Design review of a minibinder for a RelE/ParE family toxin

The target is a type II toxin-antitoxin system RelE/ParE family toxin from the DPANN group.

Target sequence: MNIILQDSAKRNLRKLPNTVVDVVLKKLSSIQNDPLHFIERLKGMQLWKLRIGEYRALLFLDTGNQAIHVVKIGHRKDVYKKL

Starting binder sequence: QILSEKQVKSLLKFLIALIKYLKKDIEENGSFDDEERDDIIIEVAPDMYEELTRQVKENFPDDKELVELVKELKELILELQEAIKKVKKKKKKQ

Folding the sequences together gives this model.
Amino acid sequence: MNIILQDSAKRNLRKLPNTVVDVVLKKLSSIQNDPLHFIERLKGMQLWKLRIGEYRALLFLDTGNQAIHVVKIGHRKDVYKKL
Amino acid sequence: QILSEKQVKSLLKFLIALIKYLKKDIEENGSFDDEERDDIIIEVAPDMYEELTRQVKENFPDDKELVELVKELKELILELQEAIKKVKKKKKKQ
Repeated sequence: MNIILQDSAKRNLRKLPNTVVDVVLKKLSSIQNDPLHFIERLKGMQLWKLRIGEYRALLFLDTGNQAIHVVKIGHRKDVYKKL
Repeated sequence: QILSEKQVKSLLKFLIALIKYLKKDIEENGSFDDEERDDIIIEVAPDMYEELTRQVKENFPDDKELVELVKELKELILELQEAIKKVKKKKKKQ
């Protein structure tokens, strides 16, 4: 399946250190042939969550078109930003 | 990246379904408190809407189904924004 980065995910990656970007891209590549083994579906939505250390990637699986769309990449928690 | 007509259609339908789900969830629960899930609305949905609108206009302007999906998505985003505003107004008053 092809990995497609949506514009929002590209902007997310540009804000991260290069070492984190490398880890995220390697993880995405490692799952593209067997994505369902590594991801969990968010109930009630056609979104899937991939765990990458302290980071998460949100995916839309378009299996009919052989595409995995990465729609967001972010750190696991942002509640501490308010503190 | 250049998206096919089928990929654009799938993304539009996905986003419409996502926004409908989020709007219903916010309206039924009376809250906007699932930050991870709801951040999709603030960052992802407008960006995808703008890109998909541009793709339809530039590459598929005569595809009536895609044009209607873009219009439906725009309306749903506005409705979701209104639902969020109502919840935030109620919280701010308290």

All structures and outcomes here come from a prediction model, not from measurement, and real binding may differ.

The first candidate makes the edit D25Y in binder helix 1, where D25 has no steady contact with the target. Predicted affinity is lower, and the starting design remains the current lead. Y25 finds no partner either, so the contacts do not explain the loss.

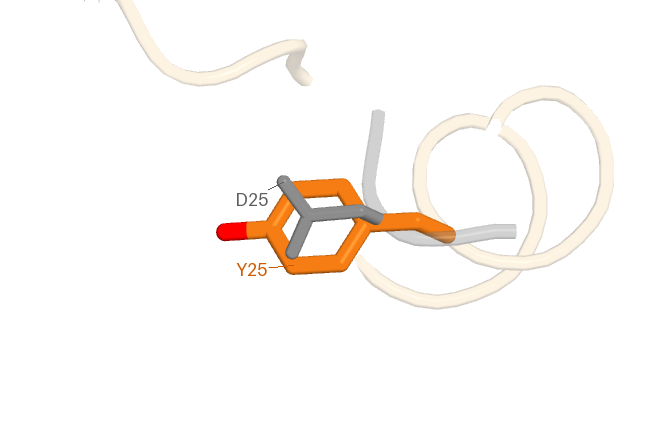
D25Y, with no target residue near enough to draw; close-ups show the old side chain in gray, the new one in orange and target residues in blue. These views use one predicted model apiece and draw its polar contacts as dashes; the description keeps to bonds found in a majority of the models.

Y21F+V44F+M48Y alters both interface helices. Y21 rests on target G44 and M45, V44 on target V71 and K72, and M48 grazes target Q6 and V71. This candidate is much less likely to bind, by the model, which cannot place it reliably. Two bulky rings on neighboring turns of helix 2 may crowd the target strand, though no edit is isolated.

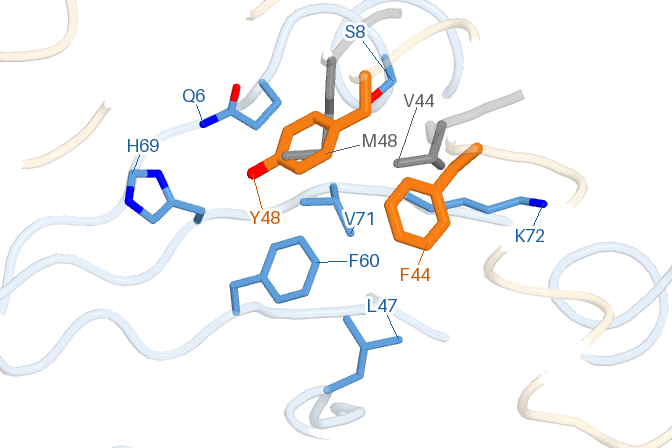
M48Y and V44F near target Q6, V71 and K72.

L11P replaces a helix 1 leucine that lies against target F60 and H69. It is predicted to be severely damaging, and no dependable complex emerges. Proline probably both distorts the helix and removes a hydrophobic contact.

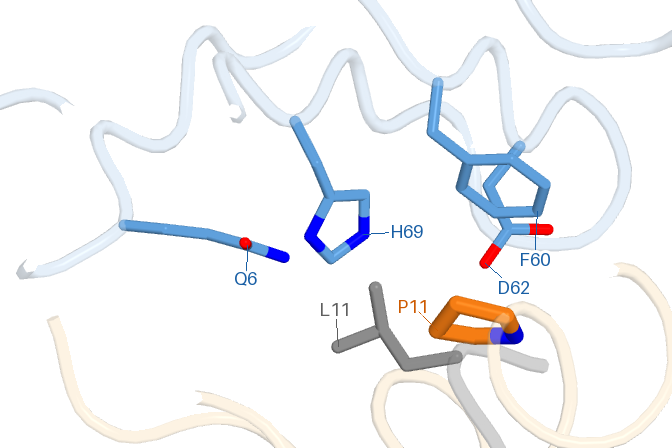
L11P beside target F60, D62 and H69.

In Q7F+D47S, the outgoing Q7 touches target N65, while D47 forms a salt bridge with target R11. Predicted affinity is far lower, with the binding mode unresolved. Serine cannot supply the charge pair, and phenylalanine may fit poorly among polar neighbors.

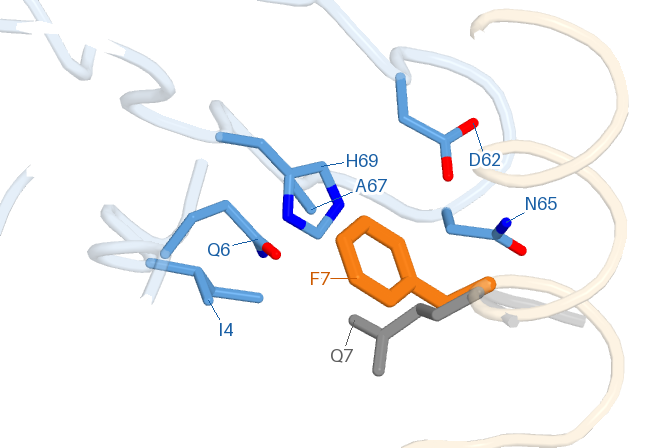
Q7F, overlaid on the lead's pose, near target N65 and H69.

K6Y+F14M+L18K runs along helix 1. The backbone of K6 hydrogen-bonds to target N65, F14 contacts target Q46, L47 and F60, and L18 meets target M45. The set is predicted to weaken binding greatly, leaving the binder's position uncertain. A charge beside the hydrophobic target M45 is one plausible cause among the three edits.

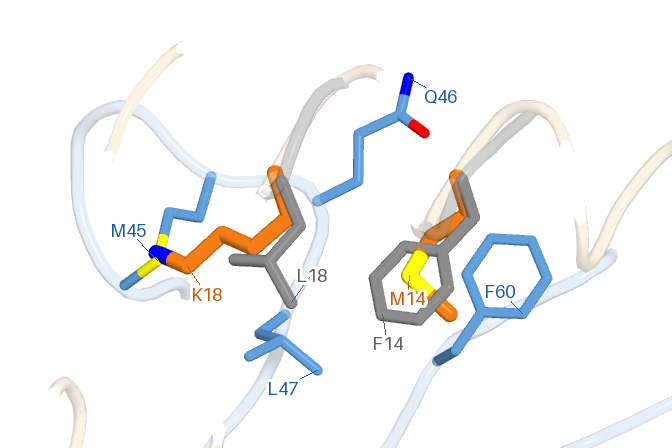
F14M and L18K, superposed on the lead's pose, with target M45, Q46, L47 and F60.

I40N+V44E changes two helix 2 residues: I40, against target L58, and V44, against target V71 and K72. By the model, binding is far less likely, and no reliable arrangement is found. Burying polar groups on this largely hydrophobic strip probably costs water interactions that the target cannot replace.

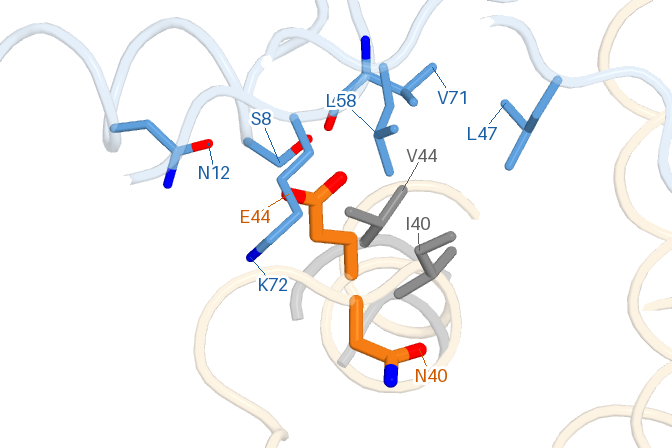
I40N and V44E, laid onto the lead's pose, near target L58, V71 and K72.

The candidate L3M+E35Q+E43R edits L3, which touches target I4, and two glutamates, E35 and E43, that pair with target K77 and K72 respectively. It is predicted to be very damaging and yields no trustworthy complex. Neither salt bridge can survive, and R43 would plausibly repel target K72.

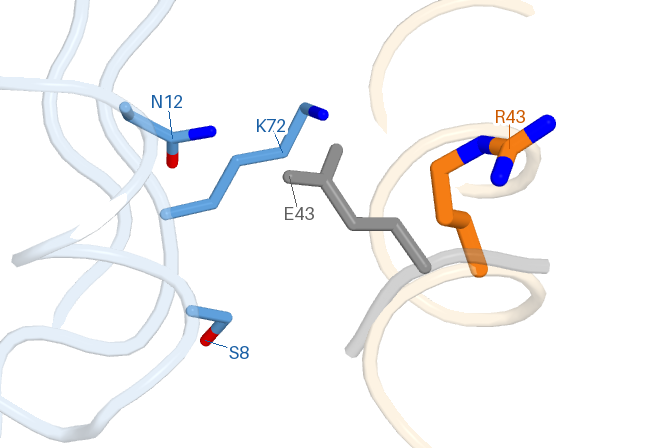
E43R, overlaid on the lead's pose, with target S8, N12 and K72.

Y21D, on its own, replaces the ring covering target G44 and M45. Predicted affinity is much lower, and the model no longer settles on a placement. A short, charged side chain is probably a poor cover for this loop.

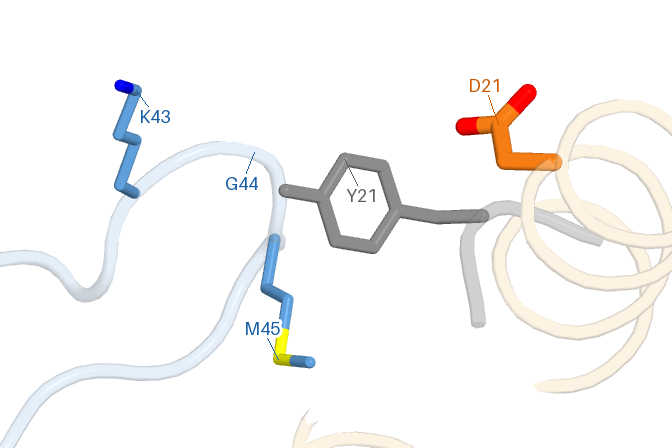
Y21D by target K43, G44 and M45.

L18T shortens a helix 1 residue that contacts target M45. It is predicted to strengthen binding greatly and becomes the current lead. T18 keeps that contact, and binder L22 now reaches target M45 too. The smaller side chain may let the helix sit closer to the loop.

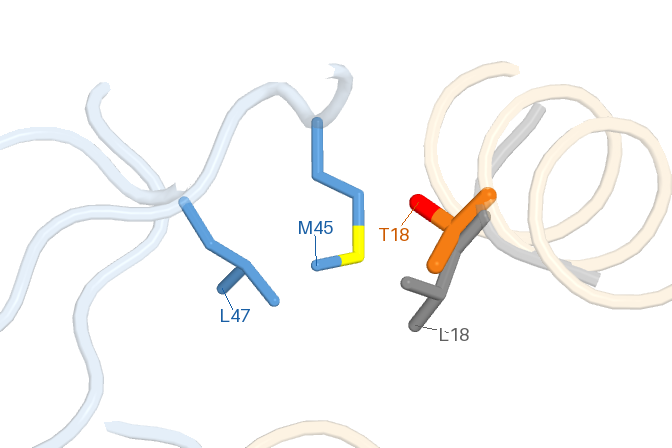
L18T next to target M45 and L47.

K6S+E36D+E51Q follows. K6 bonds to target N65 through its backbone, E36 touches target L42 and pairs with target K49 and R56, and E51 sits against the like-charged target D7. The combination is predicted to be advantageous and is carried forward. S6 adds a hydrogen bond to target N65, D36 keeps the earlier contacts while also packing against target K49 and L58, and Q51 hydrogen-bonds to target Q6. Elsewhere, binder Q1 bonds to the backbone of target L5, and binder R54 pairs with target D7. Relieved repulsion and a closer polar fit may both contribute, but the credit cannot be divided.

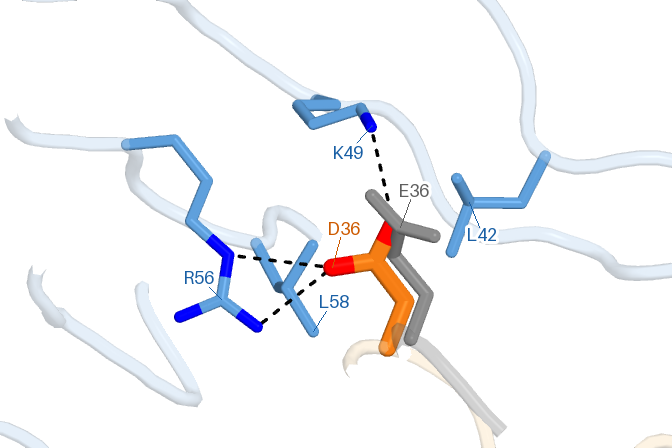
E36D among target L42, K49, R56 and L58.

S6K+R37W+Q51E involves S6 and Q51, hydrogen-bonded to target N65 and Q6 respectively, and R37, which only brushes target K43 and M45. The candidate is far less likely to bind, by the model, and has no well-defined placement. Since earlier leads dock with K6 and E51, suspicion falls on the bulky tryptophan, although it is not tested alone.

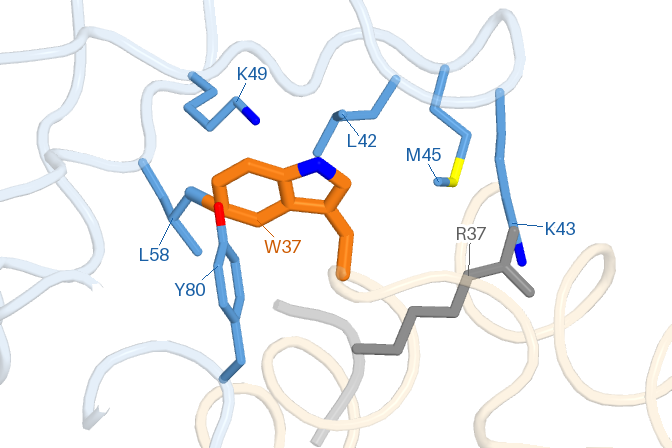
R37W near target L42, K43 and M45.

F14L replaces the ring lying on target Q46, L47 and F60. Predicted affinity is higher, making this the current lead. L14 retains target Q46 and F60 but not L47. Binder L15 gains target F60 and binder M48 gains target Q6, while D36 stops packing on target K49. A smaller hydrophobic residue seems to let its neighbors settle in.

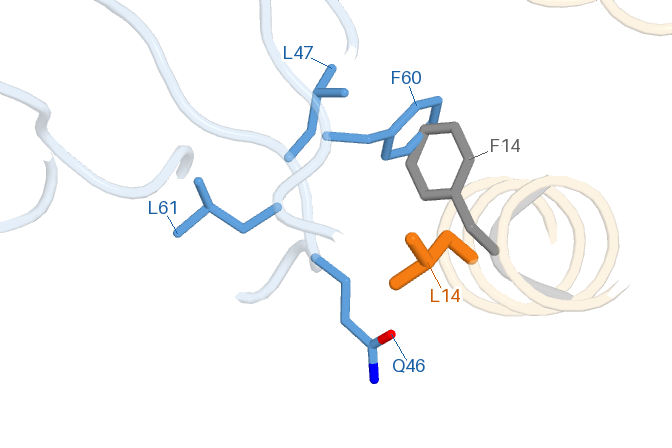
F14L with target Q46, L47 and F60.

Next is L3T+Y21S+E43Q. L3 lightly touches target I4, Q6 and H69, and Y21 covers target G44 and M45. E43 hydrogen-bonds to target N12 and forms a salt bridge with target K72. These edits are predicted to weaken binding sharply. T3 has no steady contact, and binder Q1 loses target I4. S21 still touches target M45 and bonds to the backbone of target G44, while Q43 bonds to target K72 but loses target N12. The new hydrogen bonds may be poor substitutes for a ring and a charge pair.

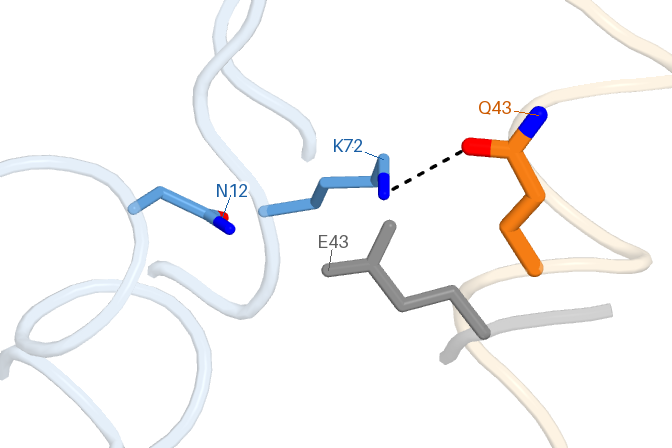
E43Q beside target N12 and K72.

L14P+I40N edits L14, on target Q46 and F60, and I40, which now lies on target M45 and L47. The pair is predicted to be highly damaging, with no credible docked structure. Proline likely disrupts helix 1, and asparagine again puts a polar group on a hydrophobic surface.

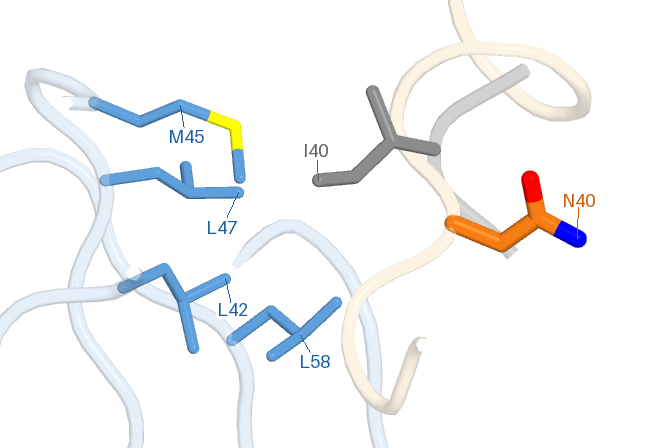
I40N, superposed on the lead's pose, with target L42, M45, L47 and L58.

D36Q+D39Q neutralizes two helix 2 acids. D36 touches target L42 and pairs with target K49 and R56, while D39 pairs with target R56 and touches target K72. Predicted affinity is far lower. Q36 instead meets target Y80, and Q39 touches target K72 and V79 and bonds to the backbone of target K81. Binder E35 also loses target K77, and binder D47 loses target S8. The missing salt bridges are the likeliest cause, suggesting that this basic patch needs negative charge.

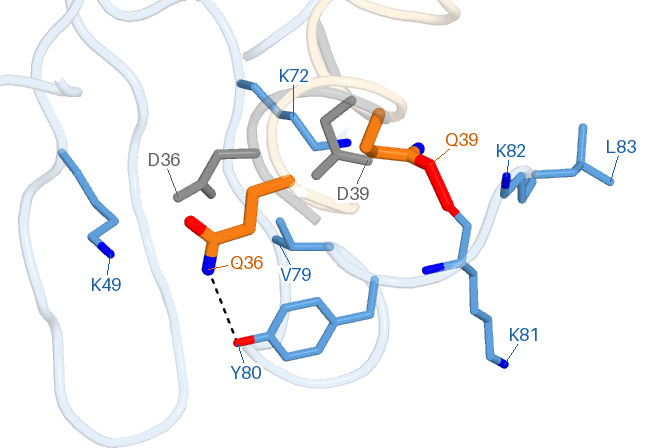
D39Q and D36Q with target K49, K72, V79, Y80 and K81.

K90A lies in helix 3, where K90 has no lasting contact with the target. It is predicted to be tolerated, with about the same affinity, and the current lead stays. A90 makes no contact either, as expected away from the interface.

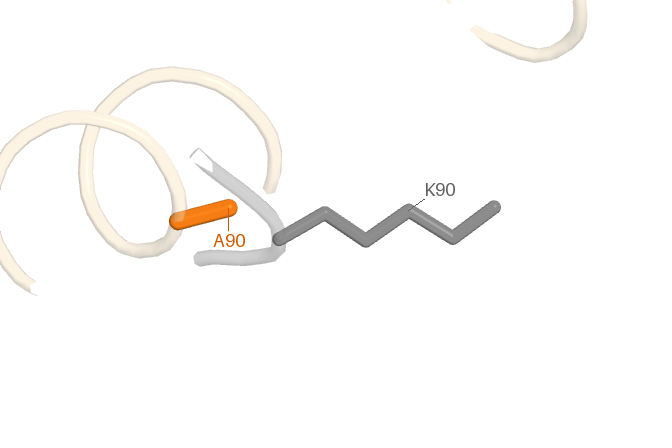
K90A, with no target residue close enough to show.

In E35H+D38Q, the outgoing E35 touches target R76 and K77 and bonds to the K77 backbone, close to the like-charged target D78. D38 has no steady partner. This candidate is more likely to bind, by the model, and becomes the current lead. H35 bonds to the backbone of target H75 and rests on target D78. Q38 touches target L83 and bonds to its backbone, and binder F32, I41 and I42 also gain that leucine. Removing two acids may let the target's C-terminal tail lie against the binder, though neither edit is isolated.

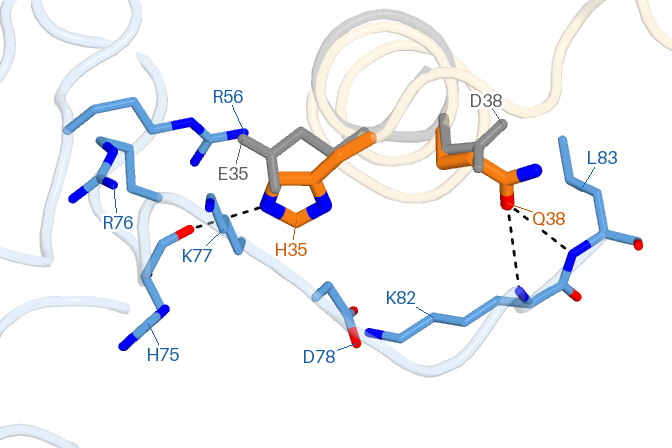
E35H and D38Q with target H75, K77, D78 and L83.

The best design is therefore K6S+F14L+L18T+E35H+E36D+D38Q+E51Q. Its predicted affinity is far higher than at the start, and its interface is modelled with confidence.

Final binder sequence: QILSESQVKSLLKLLIATIKYLKKDIEENGSFDDHDRQDIIIEVAPDMYEQLTRQVKENFPDDKELVELVKELKELILELQEAIKKVKKKKKKQ

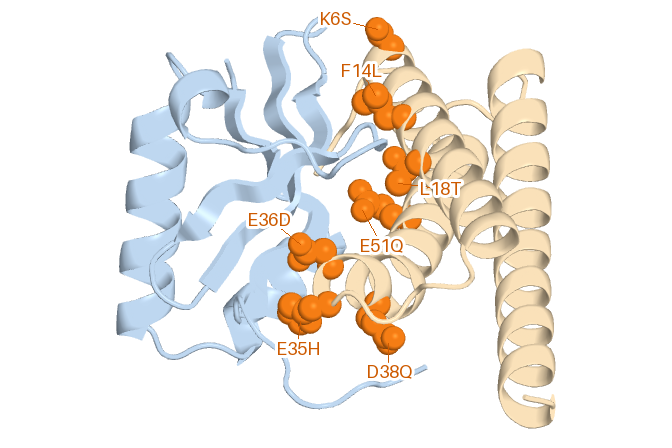
The whole final complex, with the target in pale blue, the binder in pale orange and side chains that differ from the start as orange spheres.

For this target, the predictions favor two intact helices presenting hydrophobic side chains of moderate size: binder L11, L14 and L15 on target F60, I40 on target M45 and L47, and V44 on target V71. Around target M45, they favor a small residue at binder position 18 and the ring of Y21. The clearest single-edit gains, L18T and F14L, both reduce bulk.

The predictions also favor acids facing the target's basic residues: binder D36 with target K49 and R56, D39 with target R56, E43 with target K72, and D47 with target R11. Neutral polar residues appear to suit the edges, with binder S6 and S10 at target N65, Q51 near target Q6 and D7, and H35 and Q38 along the tail, where hydrophobic neighbors meet target L83. Much of this evidence comes from grouped edits. With that caution, the predictions argue against proline in helix 1, aspartate at binder position 21, polar residues at 40 and 44, large rings at 37, 44 and 48, and neutralizing or reversing the acids at 36, 39, 43 and 47.